# Reading an Antibody Paratope Against UDP-Glucose, Mutant by Mutant

An exposed arginine, flanked by a glycine and an asparagine in a surface loop, is the most distinctive feature of this site. The target is labelled UDP-glucose, though its sequence reads as part of UDP-glucose 6-dehydrogenase, the enzyme that oxidises that sugar nucleotide. The binder is an antibody Fv with two chains, VH and VL. Every structure and every verdict here is computed by structure prediction; none is measured.

Target sequence: MAPVQVKKICCIGAGYVGGPTCAVIALKCPDIQVTIVDLNQARVDAWNSPDFALPIYEPGLVDVVKEARGRNLFFSTDVDKGIQEADLIFVSVNTPTKKSGVGAGLLLT

Starting binder: VH: DVQLQESGPGLVKPSQSLSLTCTVTGYSKIDEYSLNWIRQFPGNELEWMGYISLLGRIHYNPSLKSRISITRDTSKNQFFLQLNPVTTEDTATYYCARETGNIYGAAYWGQGTLVTVSA VL: DIKMTQSPSLMSASPGEKVTMTCSASSSLEVVYWYQQKPRSSPKPWIYLTSNLVSGVPARFSGSGSGTSYSLTISSMEAEDAATYYCQQRQSFPDTFGAGTKLEIK

Predicted starting complex, target first:
Amino acid sequence: MAPVQVKKICCIGAGYVGGPTCAVIALKCPDIQVTIVDLNQARVDAWNSPDFALPIYEPGLVDVVKEARGRNLFFSTDVDKGIQEADLIFVSVNTPTKKSGVGAGLLLT
Amino acid sequence: DVQLQESGPGLVKPSQSLSLTCTVTGYSKIDEYSLNWIRQFPGNELEWMGYISLLGRIHYNPSLKSRISITRDTSKNQFFLQLNPVTTEDTATYYCARETGNIYGAAYWGQGTLVTVSA
Amino acid sequence: DIKMTQSPSLMSASPGEKVTMTCSASSSLEVVYWYQQKPRSSPKPWIYLTSNLVSGVPARFSGSGSGTSYSLTISSMEAEDAATYYCQQRQSFPDTFGAGTKLEIK
Repeated sequence: MAPVQVKKICCIGAGYVGGPTCAVIALKCPDIQVTIVDLNQARVDAWNSPDFALPIYEPGLVDVVKEARGRNLFFSTDVDKGIQEADLIFVSVNTPTKKSGVGAGLLLT
Repeated sequence: DVQLQESGPGLVKPSQSLSLTCTVTGYSKIDEYSLNWIRQFPGNELEWMGYISLLGRIHYNPSLKSRISITRDTSKNQFFLQLNPVTTEDTATYYCARETGNIYGAAYWGQGTLVTVSA
Repeated sequence: DIKMTQSPSLMSASPGEKVTMTCSASSSLEVVYWYQQKPRSSPKPWIYLTSNLVSGVPARFSGSGSGTSYSLTISSMEAEDAATYYCQQRQSFPDTFGAGTKLEIK
């Protein structure tokens, strides 16, 4: 089986698991483009806030967003485009716990 | 309030080293934002030379072929460009630029310093 | 490297005219950035994330585009808009700029 080169990841869900997890992927992998998609416009707007009024508090998360956002980390409500362009799709649903992501999954396109 | 100022020699001979300093003032610590070197050739073409991220990661333009070094000194709030060796094709206006937390790309630019490389 | 191609390299517009300039990329992008530069000045951030105006940029400016095709539009030219405009991508190292569009007032 030939190796798969992943250049674009789409993360479905910008909630408590998807947002921070995929932001860290973008930080660690600067050659991979990561787009986090969510239908909730207010949540996407918060992730894109110029003053870093992020919808989730995590120690160090602001620095991750400062380094990666606008370079290889993007937040969008255009779910269809994100899926269509992705080499790899990470599915993350909202959950109240940060220990595990319910519905998180891996889908090659 | 944030100000960037380039300093260094305006004239350098071919085959020598170009060294520039960017001093950042105005409530801005250089390890809180990514810092870029960008140059503009006499024909007005802009070239991104490289950057050092707030986390200390360094990326160089491959076109500079290991001639470039970018470093920072957080105790002096300065960061540095070295280009060695230089040719006349390195004649340009050199800018340092800070990225910002409000996502404008390279939001704060110095005024630029002209470096002429000639014998 | 992602090459950014701006067109036209030079254009003129009368006051009140609609101005559109383009920026194309050799590979698909998520966003571009635009800078305005006047003579003897450093470039200034102008439009970020394709379509958002930097604070203080007049509302007559707009940006649009997706994929490999992007544009900057001035709905009604003013004399102060005469400048050189550069587009930039920052998502694939090395960061790259277009060659610029010089806009003059007639």

Numbering runs sequentially along each chain. The arginine is target R71. Around it lie target L27, D63, K66 and E67 on helices, K8, Q33 and F74 on strands, and P30, P50, F52, R69 and G70 in loops. Each mutant is compared with the current lead, which at first is the starting binder.

## 1. VH S53I and VL Q91I

With S53I and Q91I in the binder, the mutant is predicted to be a far poorer binder than the current lead, which stays in place. In the lead, S53 (CDR-H2) hydrogen-bonds to target E67, and Q91 (CDR-L3) hydrogen-bonds to target Q33. The model settles on no reliable placement for the mutant. A likely reason is that isoleucine's side chain cannot hydrogen-bond, so both polar partners go unanswered.

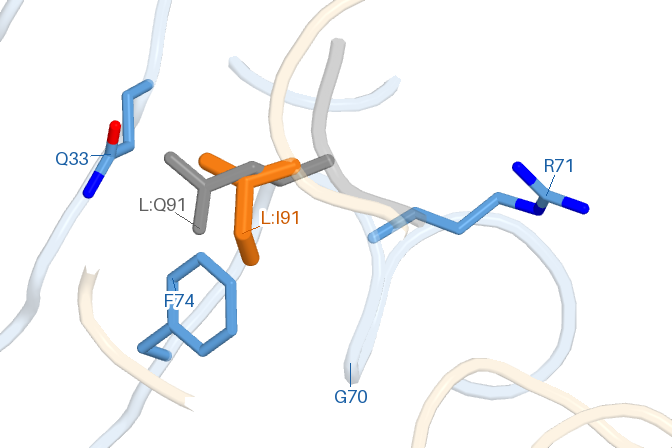
VL Q91I laid onto the earlier design's pose, with the old side chain gray, the new one orange and target residues Q33, G70, R71 and F74 blue. Throughout, dashed lines are the polar contacts of just the one model drawn; the text counts only contacts that most of the models share.

## 2. VL E30Q and VL D95G

Taken together, E30Q and D95G are predicted to bind the target far less tightly than the current lead, which is kept. E30 (CDR-L1) forms a salt bridge with target K8 and touches Q33 and F74, though it also sits near the like-charged E85. D95 (CDR-L3) forms a salt bridge with target R71. The mutant's pose is unresolved. Losing two negative charges beside basic residues plausibly hurts, but the pair cannot be separated.

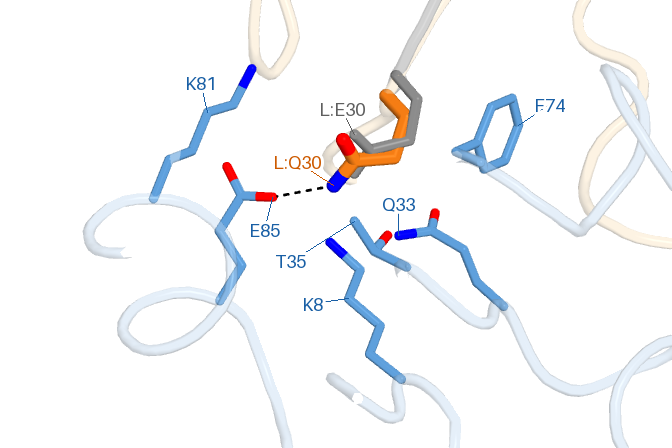
VL E30Q near target residues K8, Q33, T35, F74, K81 and E85.

## 3. VH S53K, VH L55N and VL E30Y

It is S53K, L55N and E30Y whose consequences are modelled here: binding is expected to worsen greatly, and the lead is unchanged. S53 bonds to target E67, L55 (CDR-H2) packs against target L27 and E67, and E30 pairs with target K8. No dependable pose emerges for the mutant. Lysine could in principle pair with E67, so charge at 53 does not account for the result; polar asparagine facing greasy L27 may contribute.

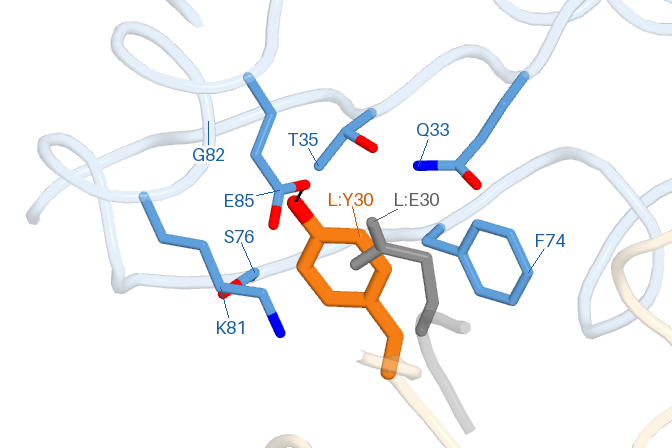
VL E30Y near target residues Q33, T35, F74, S76, K81, G82 and E85.

## 4. VH Y51E, VH H59Y and VH N102F

Scored together, Y51E, H59Y and N102F draw a computed verdict of strongly detrimental, and the lead remains. Y51 (CDR-H2) lies against target R71, H59 (CDR-H2) only grazes target P30, and N102 (CDR-H3) has no lasting contact. The mutant's placement is uncertain. The contacts do not explain the outcome: an acid near R71 might even be expected to attract it.

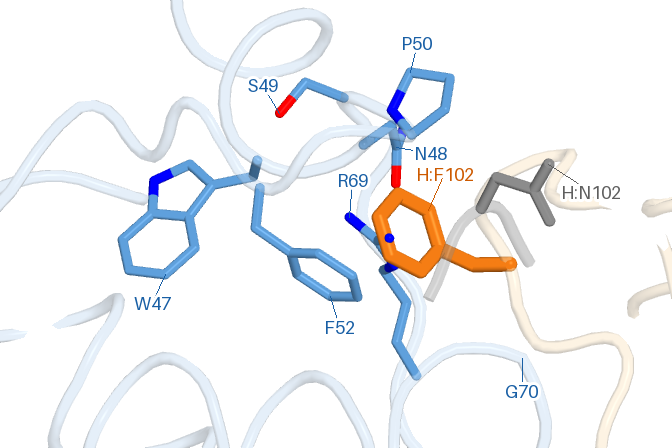
VH N102F laid onto the earlier design's pose, near target residues W47, N48, S49, P50, F52, R69 and G70.

## 5. VL Q91Y and VL D95S

The Q91Y and D95S mutant behaves, in prediction, as a severely compromised binder, so the current lead carries on. Q91 gives up its place beside target Q33 to a bulky aromatic ring, and D95 gives up the charge that pairs with target R71. The model finds no trustworthy pose. Serine is polar but uncharged, so the lost salt bridge is a reasonable suspect, though Q91Y may share the blame.

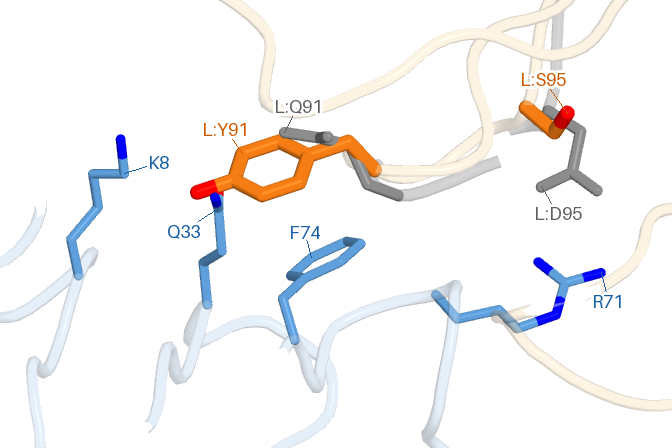
VL Q91Y and D95S laid onto the earlier design's pose, near target residues K8, Q33, R71 and F74.

## 6. VH E32A and VL R90P

With E32A and R90P in the binder, the mutant is likely a far poorer binder than the current lead, which is retained. E32 (CDR-H1) merely grazes target K66. R90 (CDR-L3) packs on target R71 and forms a hydrogen bond to it through its own backbone, despite the two like charges. The new pose is not resolved. Proline restricts the backbone, which may disturb that bond.

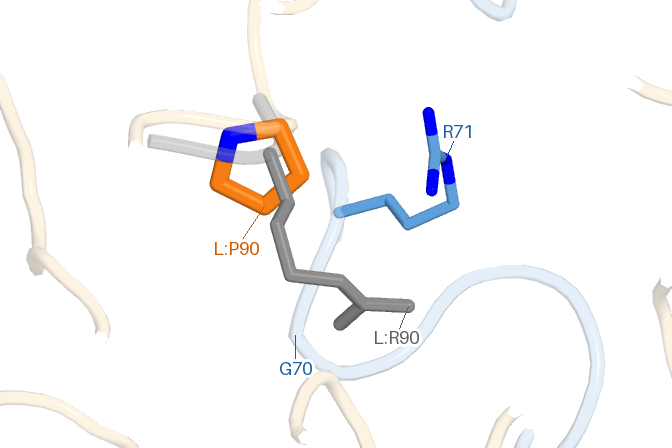
VL R90P near target residues G70 and R71.

## 7. VH Y33F and VL V31L

Taken together, Y33F and V31L are predicted to bind the target about as tightly as the current lead, which is not replaced. Y33 (CDR-H1) loses only a glancing touch on target K66. V31 (CDR-L1) packs on target F74, and so does its leucine replacement. Elsewhere, VL Q91 gains packing on F74, while VH S53, L54 and L55 each lose some packing. Both residues at 31 are aliphatic, which probably explains why that contact survives.

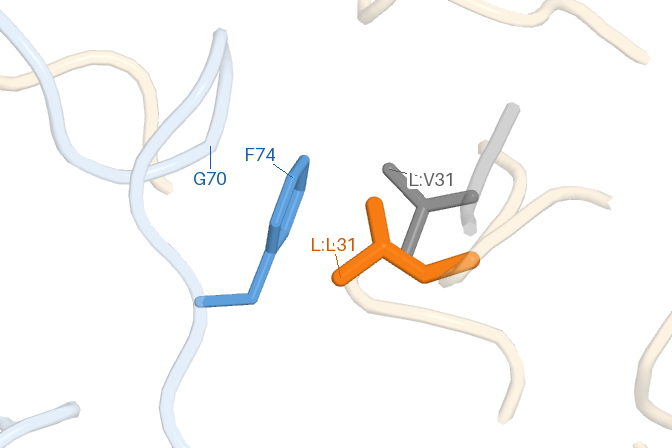
VL V31L near target residues G70 and F74.

## 8. VH Y51G, VH L54F and VL D95R

It is Y51G, L54F and D95R whose consequences are modelled here: binding is expected to worsen greatly, and the lead holds its place. Y51 packs on target R71, L54 (CDR-H2) packs on target D63, K66 and E67, and D95 forms the salt bridge with R71. No firm pose is predicted for the mutant. D95R sets a positive charge against another positive charge, a probable source of repulsion, though three substitutions share the result.

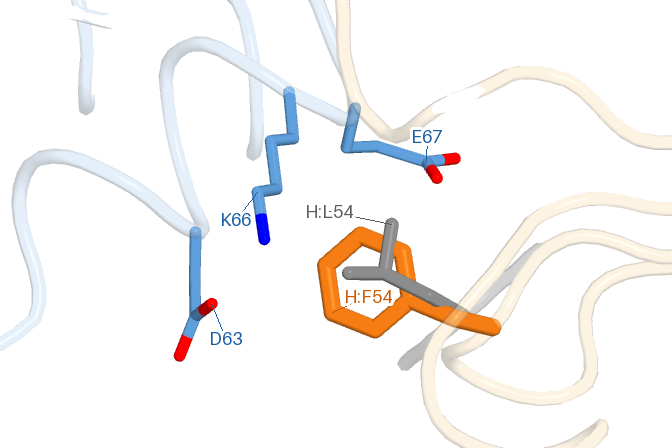
VH L54F near target residues D63, K66 and E67.

## 9. VH G101L and VL R90Y

Scored together, G101L and R90Y draw a computed verdict of strongly detrimental, leaving the lead as it is. G101 (CDR-H3) lightly brushes target F52 and R69, and R90 lies on target R71. The mutant has no settled pose. Both replacements add bulk, leucine over glycine and an aromatic ring at 90, and crowding is a fair guess.

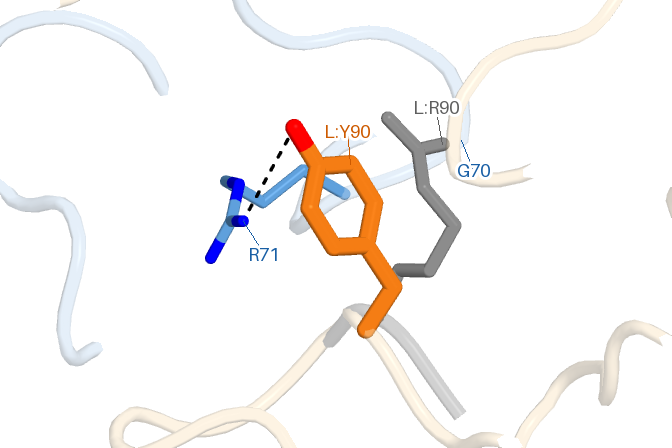
VL R90Y near target residues G70 and R71.

## 10. VH R57I and VL F93R

The R57I and F93R mutant behaves, in prediction, as a compromised binder, and the current lead is kept. R57 (CDR-H2) uses its side chain to hydrogen-bond to the backbone of target L27; I57 holds no stable contact. F93 (CDR-L3) packs on target R71, whereas R93 only skims target D31. VH S34 gains a bond to target E67, but S53 and L55 lose theirs. Isoleucine's inability to hydrogen-bond through its side chain likely matters.

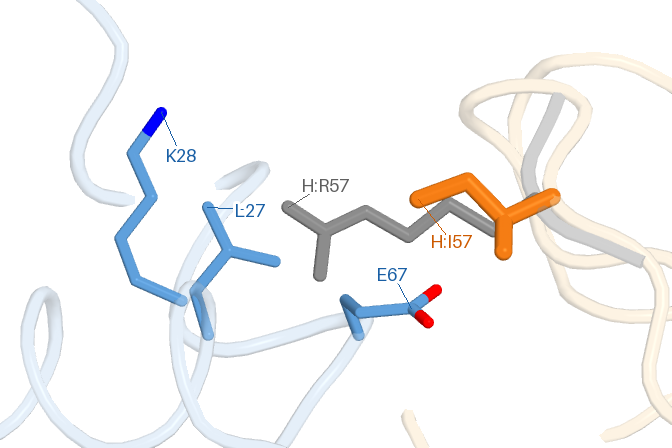
VH R57I near target residues L27, K28 and E67.

## 11. VH E32L, VH S53D and VL D95E

With E32L, S53D and D95E in the binder, the mutant is predicted to be a far poorer binder than the current lead, which stands. E32 grazes target K66, S53 bonds to target E67, and D95 pairs with target R71. The pose cannot be pinned down. S53D brings an acid up to acidic E67, so repulsion is plausible. D95E keeps its charge but is longer, and its own effect stays hidden.

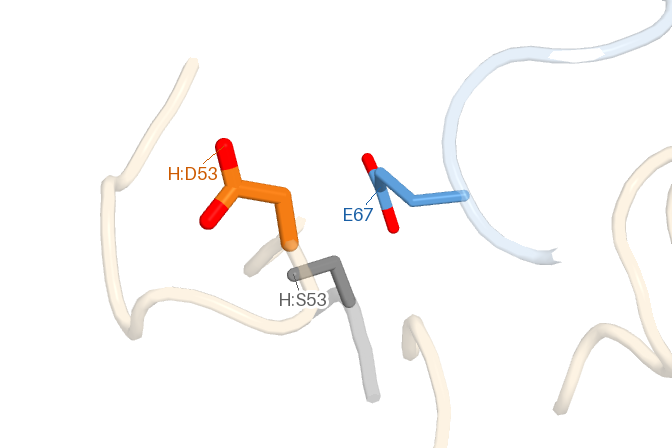
VH S53D near target residue E67.

## 12. VH Y104P and VL E30A

Taken together, Y104P and E30A are predicted to bind the target more tightly than the current lead, and this mutant becomes the new lead. Position 104 (CDR-H3) has no steady contact before or after. At position 30, the salt bridge to target K8 and the bond to Q33 disappear, yet A30 still packs on Q33 and F74. Removing a negative charge near target E85 may ease repulsion, but Y104P could also contribute.

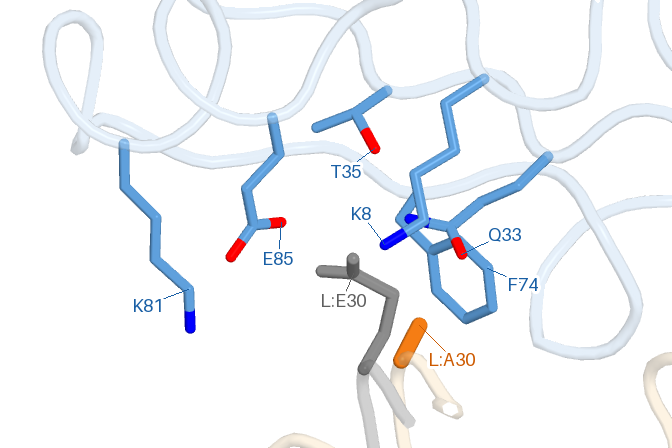
VL E30A near target residues K8, Q33, T35, F74, K81 and E85.

## 13. VH S34N, VH L35S and VL R90I

It is S34N, L35S and R90I whose consequences are modelled here: binding is expected to improve, and the lead passes to this mutant. N34 (CDR-H1) gains a side-chain hydrogen bond to the backbone of target E67, while position 35 touches nothing steadily. I90 keeps the backbone hydrogen bond to target R71 and packs on it. VH L55 loses its contacts with E67, but Y33 now packs on K66 and R57 on E67. Removing the like charge at 90 probably helps, though the credit is shared.

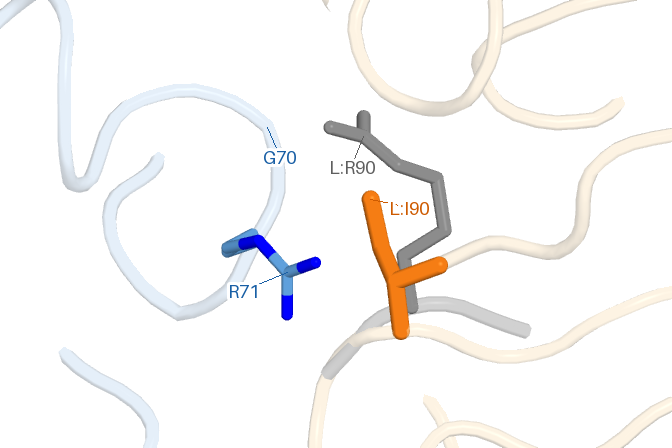
VL R90I near target residues G70 and R71.

## 14. VL A30I and VL F93Y

Scored together, A30I and F93Y draw a computed verdict of detrimental, so the lead does not change. I30 packs on target Q33 as well as F74, where A30 touches F74 alone. Y93 packs on target P30 just as F93 does, and VH Y33 gains packing on F52. The contacts, if anything richer, do not explain the loss.

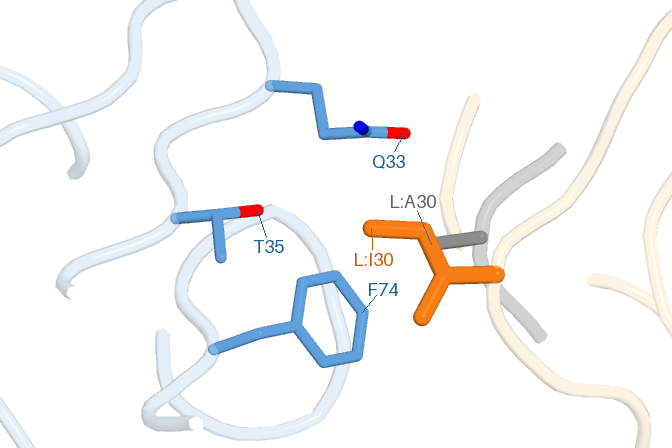
VL A30I near target residues Q33, T35 and F74.

## 15. VH T100S and VH N102E

The T100S and N102E mutant behaves, in prediction, as an improved binder and takes over as the current lead. Position 100 (CDR-H3) makes no steady contact in either form, and position 102 packs on target P50 in both. The changes appear in CDR-H1: E32 gains a backbone hydrogen bond to target K66, and Y33 packs on F52. How the CDR-H3 substitutions bring this about is not evident from the contacts.

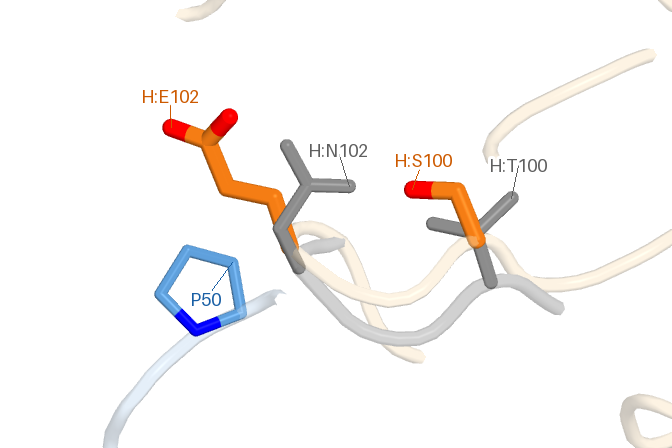
VH N102E and T100S near target residue P50.

## 16. VH S53G, VH L54I and VH G101A

With S53G, L54I and G101A in the binder, the mutant is likely a poorer binder than the current lead, which is retained. S53's bond to target E67 shrinks to a graze. I54 keeps L54's packing on D63, K66 and E67 and adds a backbone hydrogen bond to E67. A101 loses G101's backbone hydrogen bond to target R69, and the CDR-H1 contacts with K66 and F52 also fall away. Glycine has no side chain to bond with E67, a likely part of the cost.

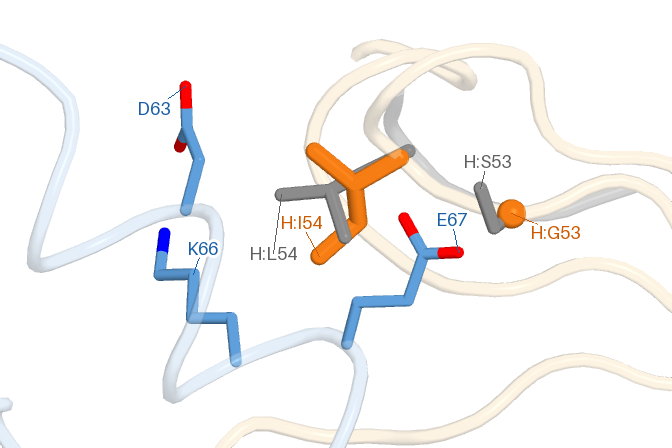
VH L54I and S53G near target residues D63, K66 and E67.

## What this target wants from a binder

The overall best is the T100S and N102E mutant, which also carries Y104P, S34N and L35S in VH and E30A and R90I in VL. It is predicted to bind far better than the starting binder.

Final binder: VH: DVQLQESGPGLVKPSQSLSLTCTVTGYSKIDEYNSNWIRQFPGNELEWMGYISLLGRIHYNPSLKSRISITRDTSKNQFFLQLNPVTTEDTATYYCARESGEIPGAAYWGQGTLVTVSA VL: DIKMTQSPSLMSASPGEKVTMTCSASSSLAVVYWYQQKPRSSPKPWIYLTSNLVSGVPARFSGSGSGTSYSLTISSMEAEDAATYYCQQIQSFPDTFGAGTKLEIK

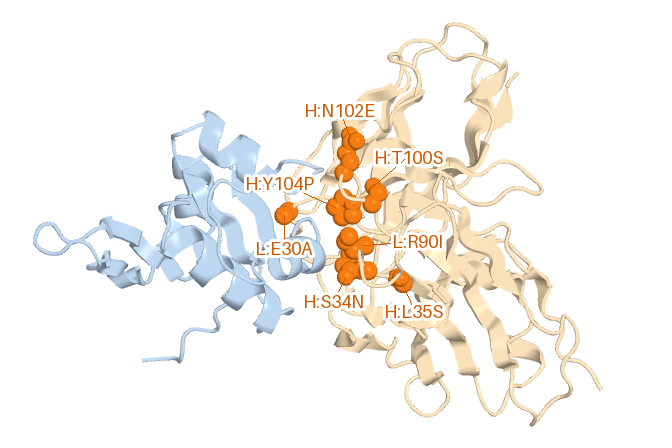
The whole final complex, with the target pale blue, the binder pale orange and the side chains that differ from the start shown as orange spheres.

The predictions favor an acid facing target R71. VL D95 fills that role, and glycine, serine, arginine and glutamate there all rank far worse, though always alongside other substitutions. Beside it, VL 90 favors aliphatic isoleucine over arginine, while proline and tyrosine fare badly in company.

Near target E67, the predictions favor small, polar serine at VH 53; isoleucine, lysine, aspartate and glycine all appear in losing mutants. Asparagine at VH 34 and arginine at VH 57 add polar contacts, and in the final model R57 also forms a salt bridge with E67. Leucines at VH 54 and 55 supply the greasy packing.

Around target F74, aliphatic side chains suit VL 31, and small alanine is favored at VL 30. VL Q91 answers target Q33, and glycine at VH 101 leaves room near R69. What to avoid is bulk at VH 101, a positive charge facing R71 and an acid facing E67. Because no substitution is tested alone, each of these remains a lean, not a rule.